The binder, an antibody Fv, covers a surface of the citrate lyase acyl carrier protein formed mainly by β-strands, where hydrophobic side chains lie among charged and polar ones.

Target sequence: MSKKCETAHAGTLESSDVFVRVIPVDTKGVEIELESSVEEIYGDAIRALVLETLKKMKIEGVKLIIQDKGALEYVIKARVQTAILRALGEDKPDWGVL

Starting design: VH: QVQLQESGPGLVKPSQTLSLTCSFSGFSLKTKSNRVGWIRQPSGKGLEWLAHIKADDKKYYNPSLKSRLTISKDTSKNQVSLKITSVTAADTAVYFCARGMFITGAFDSWGQGTLVTVSS VL: DIQMTQSTSSLSASVGDRVTITCRASQSVHGNLNWYQQKPGKAVKLLIYWAKELQSGVPSRFSGSGSGTDYTLTISSLQQEDFATYFCQQDYKYPYTFGQGTKLEIK

The two are predicted to dock like this:
């Protein structure tokens, strides 16, 4: 059975964490739906971090649903990376691009 | 605990406007992750999603009824309203309101439903 | 629109039986599939979201599986309270759409 990009997630809705769900879509590019407890101040920075992370991983054709409960930037990056790798069915991530 | 209750007219004449109100408690549309939607069920038939509204006032309508539907909210009263214009007998159904959450397009809490009959 | 098909409209089963209810989408919904239970005169209840995730408060005898276009709801050991109508729903694309329902009846 061949594996394709499928819906996956990483993280939790607990305080100081972020929940990231990745859904494959037919359109080019990246769609982000963000809800964050710090969105008014940091929403643009979170979106930029997520977009930069996906660009480095060369990922397009996805929608991300992100619910942030005040996670630090390195946690947000890690959850996005993990969700993407799970969506691709990766067993051993290439940490060089992460 | 989350509760939702529908209220409506019971009987509406053809060509009139059907107005429904959802009153809810245990959550708020001040919280950006919440949404409230309307689903209907004609007698002996399946469920049909009609519309939902998010806390940020974004509105989503079933295209098959879009020109006839208006959804709105009153956040301070914990109420969401749906209007359906130009009703016909095909609009006879039990109407449900339900809460949706941010991380899923599922409706995790439903009202009991209110029957609306369109008849002369 | 994505059409959701539950090819079986009615099922008869006995308490203790393993029951499987199927749902087919007209295109892949990529695991964006929910299951509901409806009993007459009662509020509709969410059972499963994301195809496989059990909603809080739902007994562990309920489970969901599937991917792409083909999804199933399984009740591992049917209880008296499980006789109801079951609907699938996709939330992948608007409009959200439901299957026509499968009524589970006492044999």
């Amino acid at each position: 059975m061949s594996k394709k990009c499928e819906t996956a997630h990483a993280g939790t809705l607990e305080s100081s964490d972020v929940f990231v769900r990745v859904i494959p879509v037919d359109t080019k590019g990246v769609e982000i739906e963000l809800e964050s407890s710090v969105e008014e101040i940091y929403g643009d920075a979170i979106r930029a971090l997520v977009l930069e992370t996906l660009k480095k991983m060369k990922i397009e054709g996805v929608k991300l649903i992100i619910q942030d409960k005040g996670a630090l930037e390195y946690v947000i990056k890690a959850r996005v990376q993990t969700a993407i790798l799970r969506a691709l069915g990766e067993d051993k991530p290439d940490w060089g691009v992460l | 605990q989350v509760q939702l209750q529908e209220s409506g007219p019971g009987l509406v004449k053809p060509s009139q406007t059907l107005s429904l109100t959802c009153s809810f408690s245990g959550f708020s549309l001040k919280t950006k992750s919440n949404r409230v939607g309307w689903i209907r069920q004609p007698s002996g038939k399946g469920l049909e999603w009609l519309a939902h509204i998010k806390a940020d006032d974004k509105k989503y309508y079933n295209p098959s009824l879009k020109s006839r539907l208006t959804i709105s909210k009153d956040t301070s009263k914990n109420q969401v309203s749906l209007k359906i214009t130009s009703v016909t007998a095909a609009d006879t159904a039990v109407y449900f309101c339900a809460r949706g959450m941010f991380i899923t397009g599922a409706f995790d809490s439903w009202g009991q439903g209110t029957l609306v009959t369109v008849s002369s | 629109d994505i059409q959701m098909t539950q090819s079986t409209s009615s099922l008869s089963a006995s308490v203790g039986d393993r029951v499987t209810i199927t749902c087919r989408a007209s295109q892949s919904v990529h695991g964006n599939l929910n299951w509901y239970q409806q009993k007459p005169g009662k509020a509709v209840k969410l059972l499963i979201y994301w195809a496989k995730e059990l909603q809080s408060g739902v007994p562990s005898r309920f489970s969901g599986s599937g991917s792409g276009t083909d999804y199933t709801l399984t009740i591992s050991s049917l209880q008296q309270e499980d006789f109801a109508t079951y609907f699938c729903q996709q939330d992948y694309k608007y409009p959200y759409t439901f299957g026509q329902g499968t009524k589970l009846e006492i044999k």

Everything said here about structure and binding comes from computational prediction, not measurement. Binder residues are marked HC (heavy chain) or LC (light chain) and numbered sequentially along each chain; unmarked residues belong to the target. Each mutant is made from and compared with the working design, the best so far, and its swaps are kept only where stated.

## Mutant 1

LC Tyr92Asp, in CDR-L3, is expected to reduce affinity sharply. The tyrosine rests against Ile23 and hydrogen-bonds to the Pro24 backbone, whereas the mutant cannot be placed reliably on the target. A short carboxylate is probably a poor cover for this nonpolar spot.

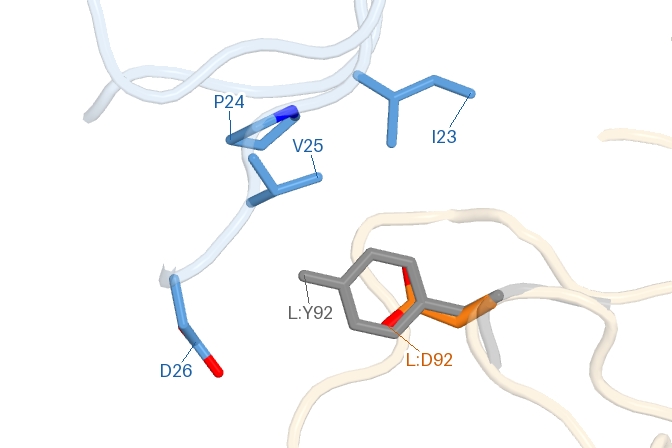
LC Tyr92Asp overlaid on the earlier pose near Ile23 and Pro24, with the old side chain gray, the new one orange and target residues blue. Each close-up shows one of several predicted models, with close polar atoms joined by dashes; the text follows the consensus of the predictions, so the two can differ.

## Mutant 2

With LC Asn32Ile, in CDR-L1, the Fv is far less likely to bind, by the model. The asparagine hydrogen-bonds to Thr7 and Arg21. An isoleucine side chain cannot, which may be why no convincing binding mode emerges.

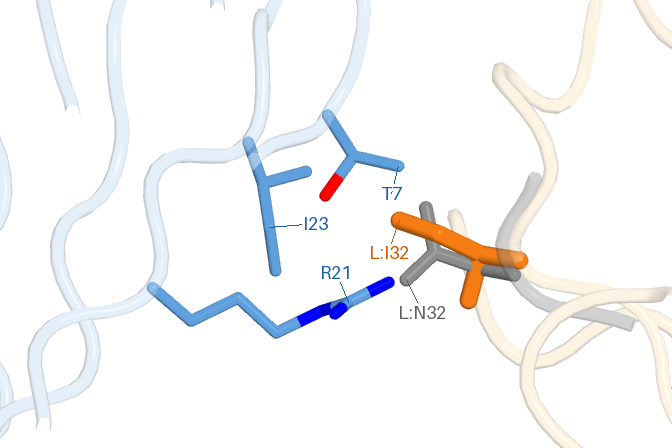
LC Asn32Ile beside Thr7, Arg21 and Ile23.

## Mutant 3

HC Ser33Lys + HC Phe102Trp underperforms badly in silico. In CDR-H1, lysine lies against Glu35, which serine only grazes. In CDR-H3, tryptophan keeps phenylalanine's contacts with Glu33, Glu35, Ile65 and Gln67 and adds a hydrogen bond to Glu35, but leaves Leu34. HC Ile103 shifts from Phe19 to Ile65, and LC Trp50 loses His9. Added bulk may unsettle neighboring packing, though neither swap can be blamed alone.

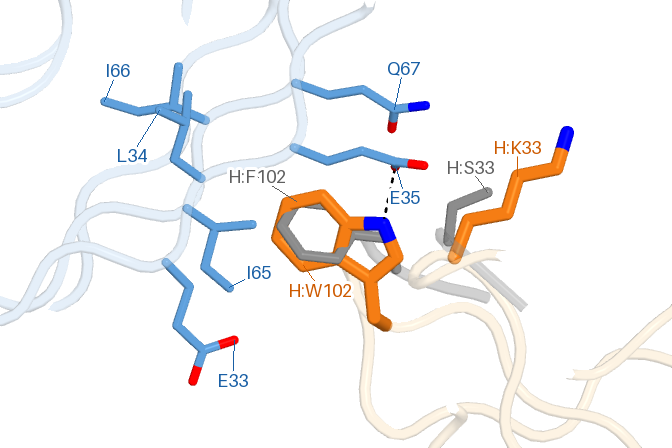
HC Ser33Lys + HC Phe102Trp with Glu33, Leu34, Glu35, Ile65 and Gln67.

## Mutant 4

LC Trp50Asp, in CDR-L2, is predicted to destabilize the complex. The indole spans His9, Phe19 and Arg21, while aspartate offers only a salt bridge to Arg21. Despite some new contacts nearby, the charge pair apparently cannot replace broad aromatic packing.

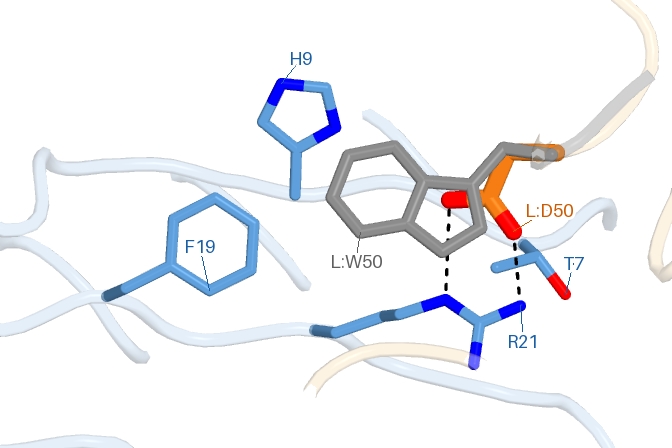
LC Trp50Asp facing His9, Phe19 and Arg21.

## Mutant 5

For LC His30Leu, in CDR-L1, the predicted effect is strongly negative. Histidine hydrogen-bonds to Glu6, touches Pro24 and bonds to Thr7 through its own backbone. With leucine the binding geometry becomes uncertain, suggesting that a branched aliphatic group suits this edge less than a flat, polar ring.

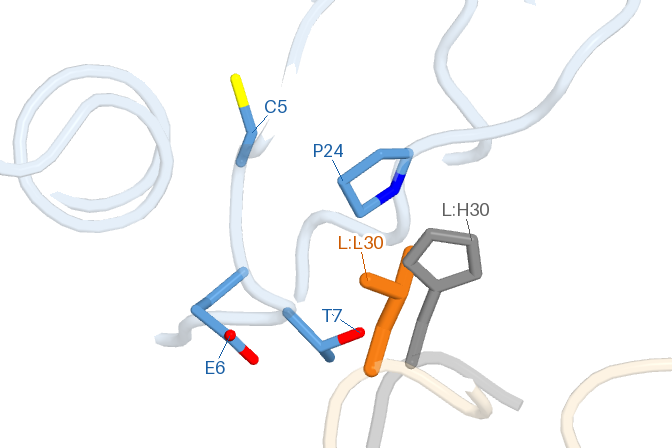
LC His30Leu near Glu6, Thr7 and Pro24.

## Mutant 6

HC Gly105Glu, in CDR-H3, is expected to enhance affinity and joins the working design. Glycine makes no lasting contact, but glutamate forms a salt bridge with Arg21 and lies against Ile65. HC Lys32 also gains a hydrogen bond to the Leu34 backbone, and HC Ile103 trades Gln67 for Ile65. The gains seem to outweigh repulsion from nearby Glu33.

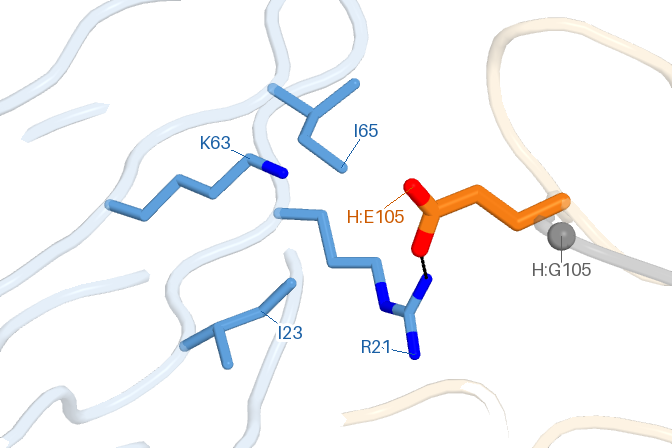
HC Gly105Glu among Arg21, Lys63 and Ile65.

## Mutant 7

HC Ile103Arg + LC His30Tyr leaves predicted affinity about the same. In CDR-H3, arginine keeps Phe19, exchanges Ile65 for Leu13 and bonds to Arg21 through its backbone. Tyrosine retains Thr7 and Pro24 and adds Cys5. The HC Glu105 salt bridge to Arg21 disappears, so gains and losses may cancel.

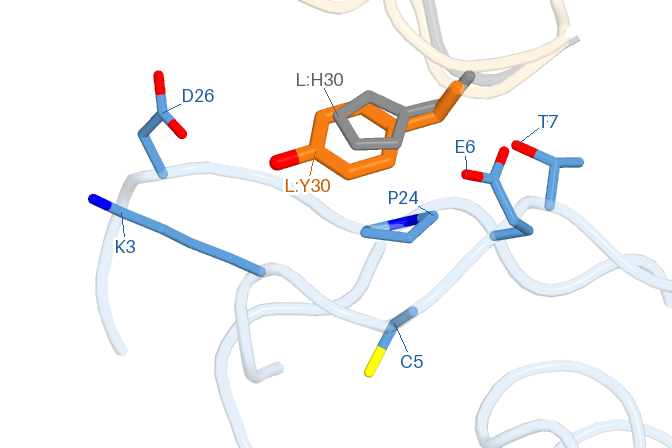
LC His30Tyr with Cys5, Thr7 and Pro24.

## Mutant 8

HC Ile103Leu performs on a par with the working design in silico. Leucine likewise holds Phe19 and moves from Ile65 to Leu13, and HC Glu105 again loses its bridge to Arg21. That bridge may therefore be only part of the glutamate's value.

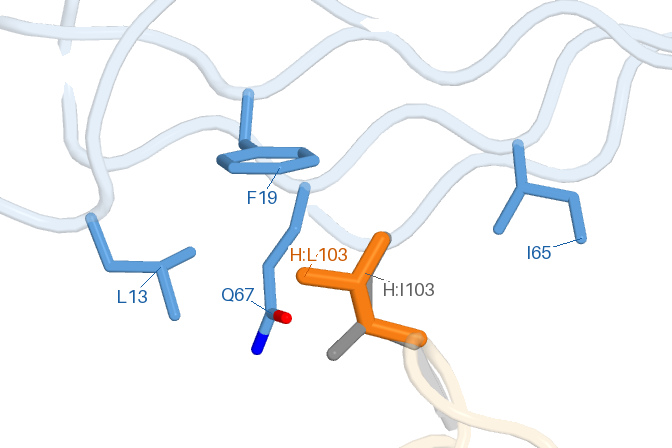
HC Ile103Leu beside Leu13, Phe19 and Ile65.

## Mutant 9

HC Lys32Asp + LC Tyr92Arg is predicted to destabilize the complex severely, leaving no dependable arrangement. The CDR-H1 lysine pairs with Glu39 and contacts Leu34 and Glu35, an acidic setting likely to repel aspartate. Arginine meanwhile removes the ring that covers Ile23. Either swap, or both, could be responsible.

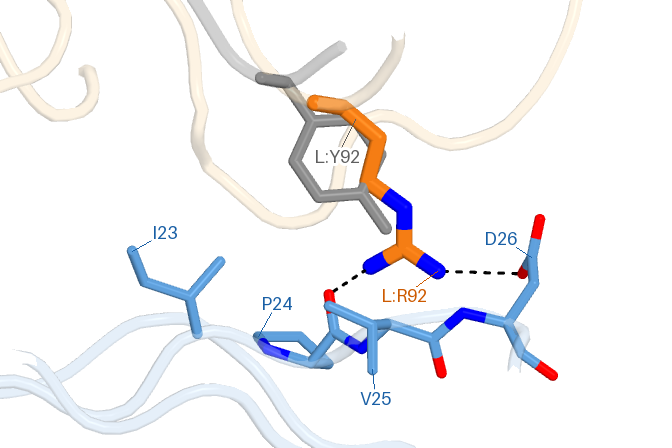
LC Tyr92Arg near Ile23, Pro24 and Asp26.

## Mutant 10

The predicted effect of HC Gly100Glu, in CDR-H3, is positive, and the swap is kept. Neither residue touches the target steadily, so direct contacts do not explain the gain. Elsewhere, HC Arg35 pairs with Glu33, HC Ser33 hydrogen-bonds to Gln67 and HC Phe102 reaches Ile66, while HC Ile103 leaves Ile65. An indirect effect on loop conformation is plausible.

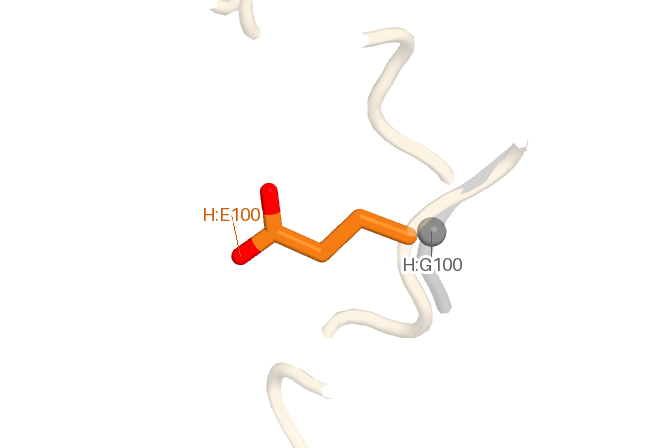
HC Gly100Glu, with no target residue close enough to draw.

## Mutant 11

HC Thr104Tyr + LC His30Trp is less likely to bind, by the model. In CDR-H3, the threonine backbone hydrogen-bonds to Arg21, whereas tyrosine merely brushes Leu13 and Arg21. HC Ile103 loses its backbone bond to Arg21 as well. Tryptophan preserves the Thr7 and Pro24 contacts and adds Cys5, so CDR-H3 seems the likelier cause, though neither swap is tested alone.

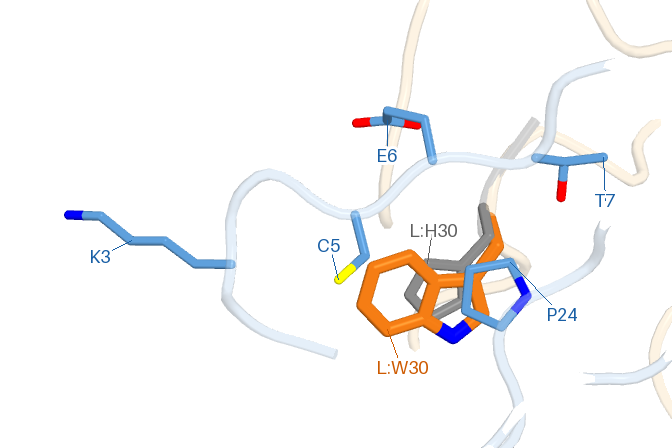
LC His30Trp alongside Cys5, Thr7 and Pro24.

## Mutant 12

HC Ile103Arg + LC Trp50Tyr is expected to reduce affinity greatly. Both original residues contact Phe19, and the mutant finds no well-defined position. Because this arginine is tolerated in mutant 7, suspicion falls on the smaller ring at LC 50 or on the combination.

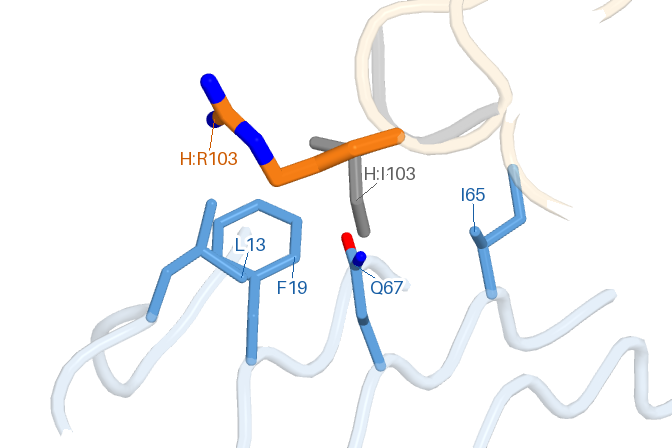
HC Ile103Arg near Leu13, Phe19 and Gln67.

## Mutant 13

LC His30Tyr alone has an essentially neutral predicted effect. Tyrosine reproduces histidine's backbone bond to Thr7 and its packing against Pro24. Either polar ring appears to serve where leucine does not.

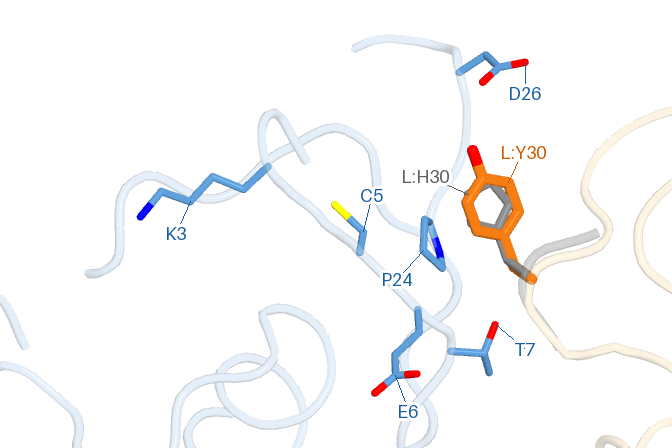
LC His30Tyr next to Glu6, Thr7 and Pro24.

## Mutant 14

The reversion HC Glu105Gly underperforms in silico. Glutamate now bridges both Arg21 and Lys63 and touches Ile65. Glycine gives up all of this, and the CDR-H1 hydrogen bonds to Leu34 and Gln67 also vanish, supporting the reading of mutant 6.

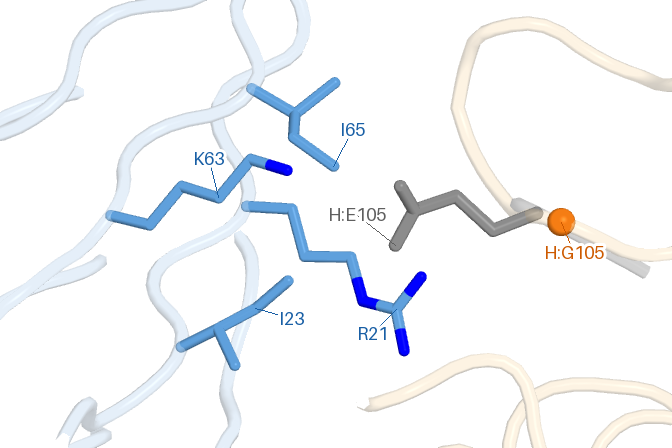
HC Glu105Gly with Arg21, Lys63 and Ile65.

## Mutant 15

LC Trp50Gln is expected to reduce affinity. Glutamine hydrogen-bonds to His9 and stays against Arg21, but lacks tryptophan's contact with Phe19. As with aspartate, polar interactions seem an inadequate substitute for the large indole.

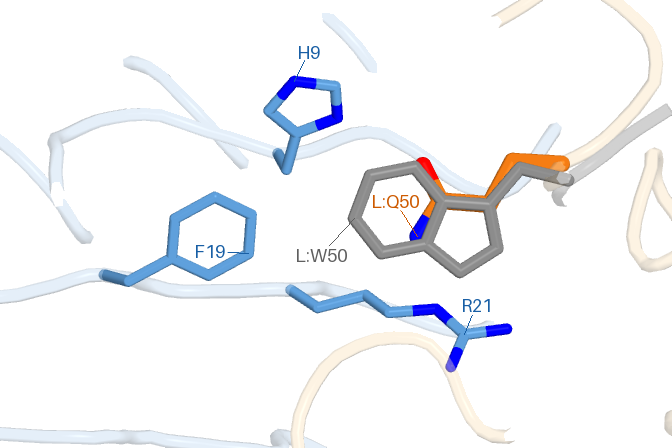
LC Trp50Gln beside His9, Phe19 and Arg21.

## Mutant 16

With HC Thr31Arg, in CDR-H1, the Fv is about equally likely to bind, by the model. A glancing contact with Glu35 becomes a salt bridge, while HC Ser33 loses its hydrogen bond to Gln67. The two changes may offset each other.

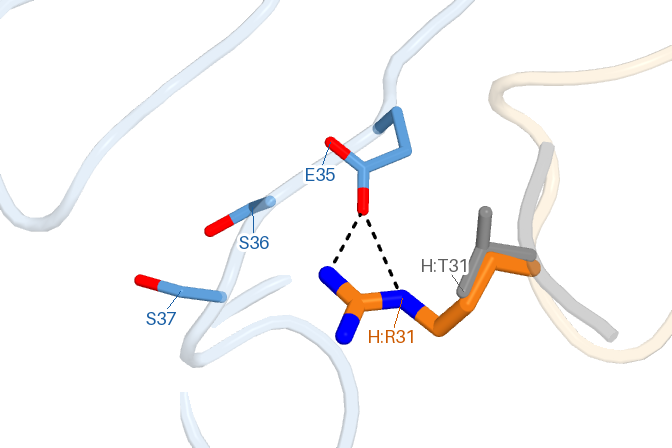
HC Thr31Arg near Glu35, Ser36 and Ser37.

## Mutant 17

HC Phe102Leu + HC Ile103Arg is predicted to stabilize the complex, and both swaps are kept. Leucine retains Glu33, Ile65 and Gln67 but releases Leu34, Glu35 and Ile66. Arginine holds Phe19, adds Leu13 and bonds through its backbone to Gln67 instead of Arg21. LC Tyr92 gains packing against Pro24, while HC Ser33 loses its bond to Gln67. A smaller neighbor may help arginine settle, but the credit belongs to the pair.

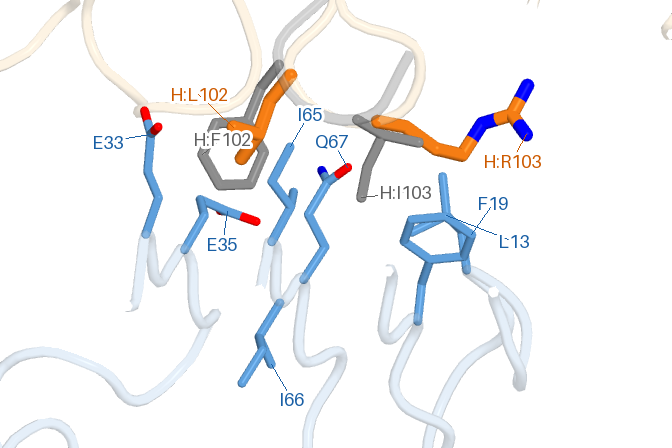
HC Phe102Leu + HC Ile103Arg among Leu13, Phe19, Glu33, Ile65 and Gln67.

## What the predictions favor

The best design carries HC Gly100Glu + HC Phe102Leu + HC Ile103Arg + HC Gly105Glu, all in CDR-H3. It far outperforms the starting design in silico, with a confidently modelled interface.

Final design: VH: QVQLQESGPGLVKPSQTLSLTCSFSGFSLKTKSNRVGWIRQPSGKGLEWLAHIKADDKKYYNPSLKSRLTISKDTSKNQVSLKITSVTAADTAVYFCAREMLRTEAFDSWGQGTLVTVSS VL: DIQMTQSTSSLSASVGDRVTITCRASQSVHGNLNWYQQKPGKAVKLLIYWAKELQSGVPSRFSGSGSGTDYTLTISSLQQEDFATYFCQQDYKYPYTFGQGTKLEIK

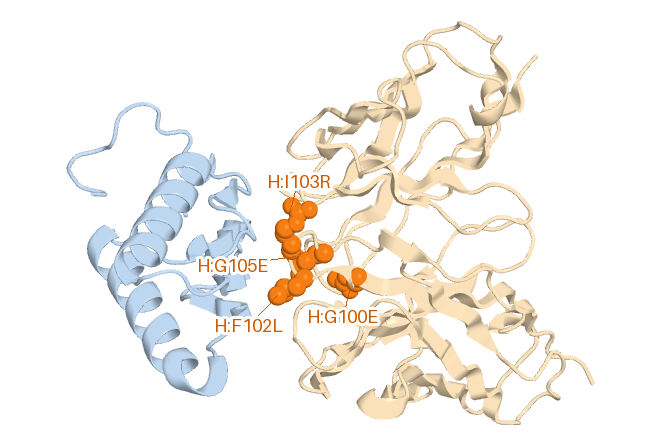
The final complex, with the target pale blue, the binder pale orange and side chains that differ from the start as orange spheres.

In the light chain, the predictions favor a large aromatic, LC Trp50, across His9, Phe19 and Arg21, and a small amide, LC Asn32, at Thr7 and Arg21. They also favor LC Tyr92 over Ile23 and Pro24, and histidine or tyrosine at LC 30.

In the heavy chain, they favor complementary charges: HC Glu105 toward Arg21 and Lys63, with HC Lys32 facing Glu39 and HC Arg35 and HC Lys54 facing Glu33. HC Leu102 and HC Arg103 together cover Ile65, Phe19 and Leu13, the HC Thr104 backbone engages Arg21, and HC Glu100 seems to help indirectly.

The predictions argue against smaller polar residues at LC 50, charge at LC 92, aliphatic side chains at LC 30 or LC 32, and glycine at HC 100 or HC 105. Less certainly, since the evidence comes from paired swaps, they also disfavor an acid at HC 32 and added bulk at HC 33, HC 102 or HC 104.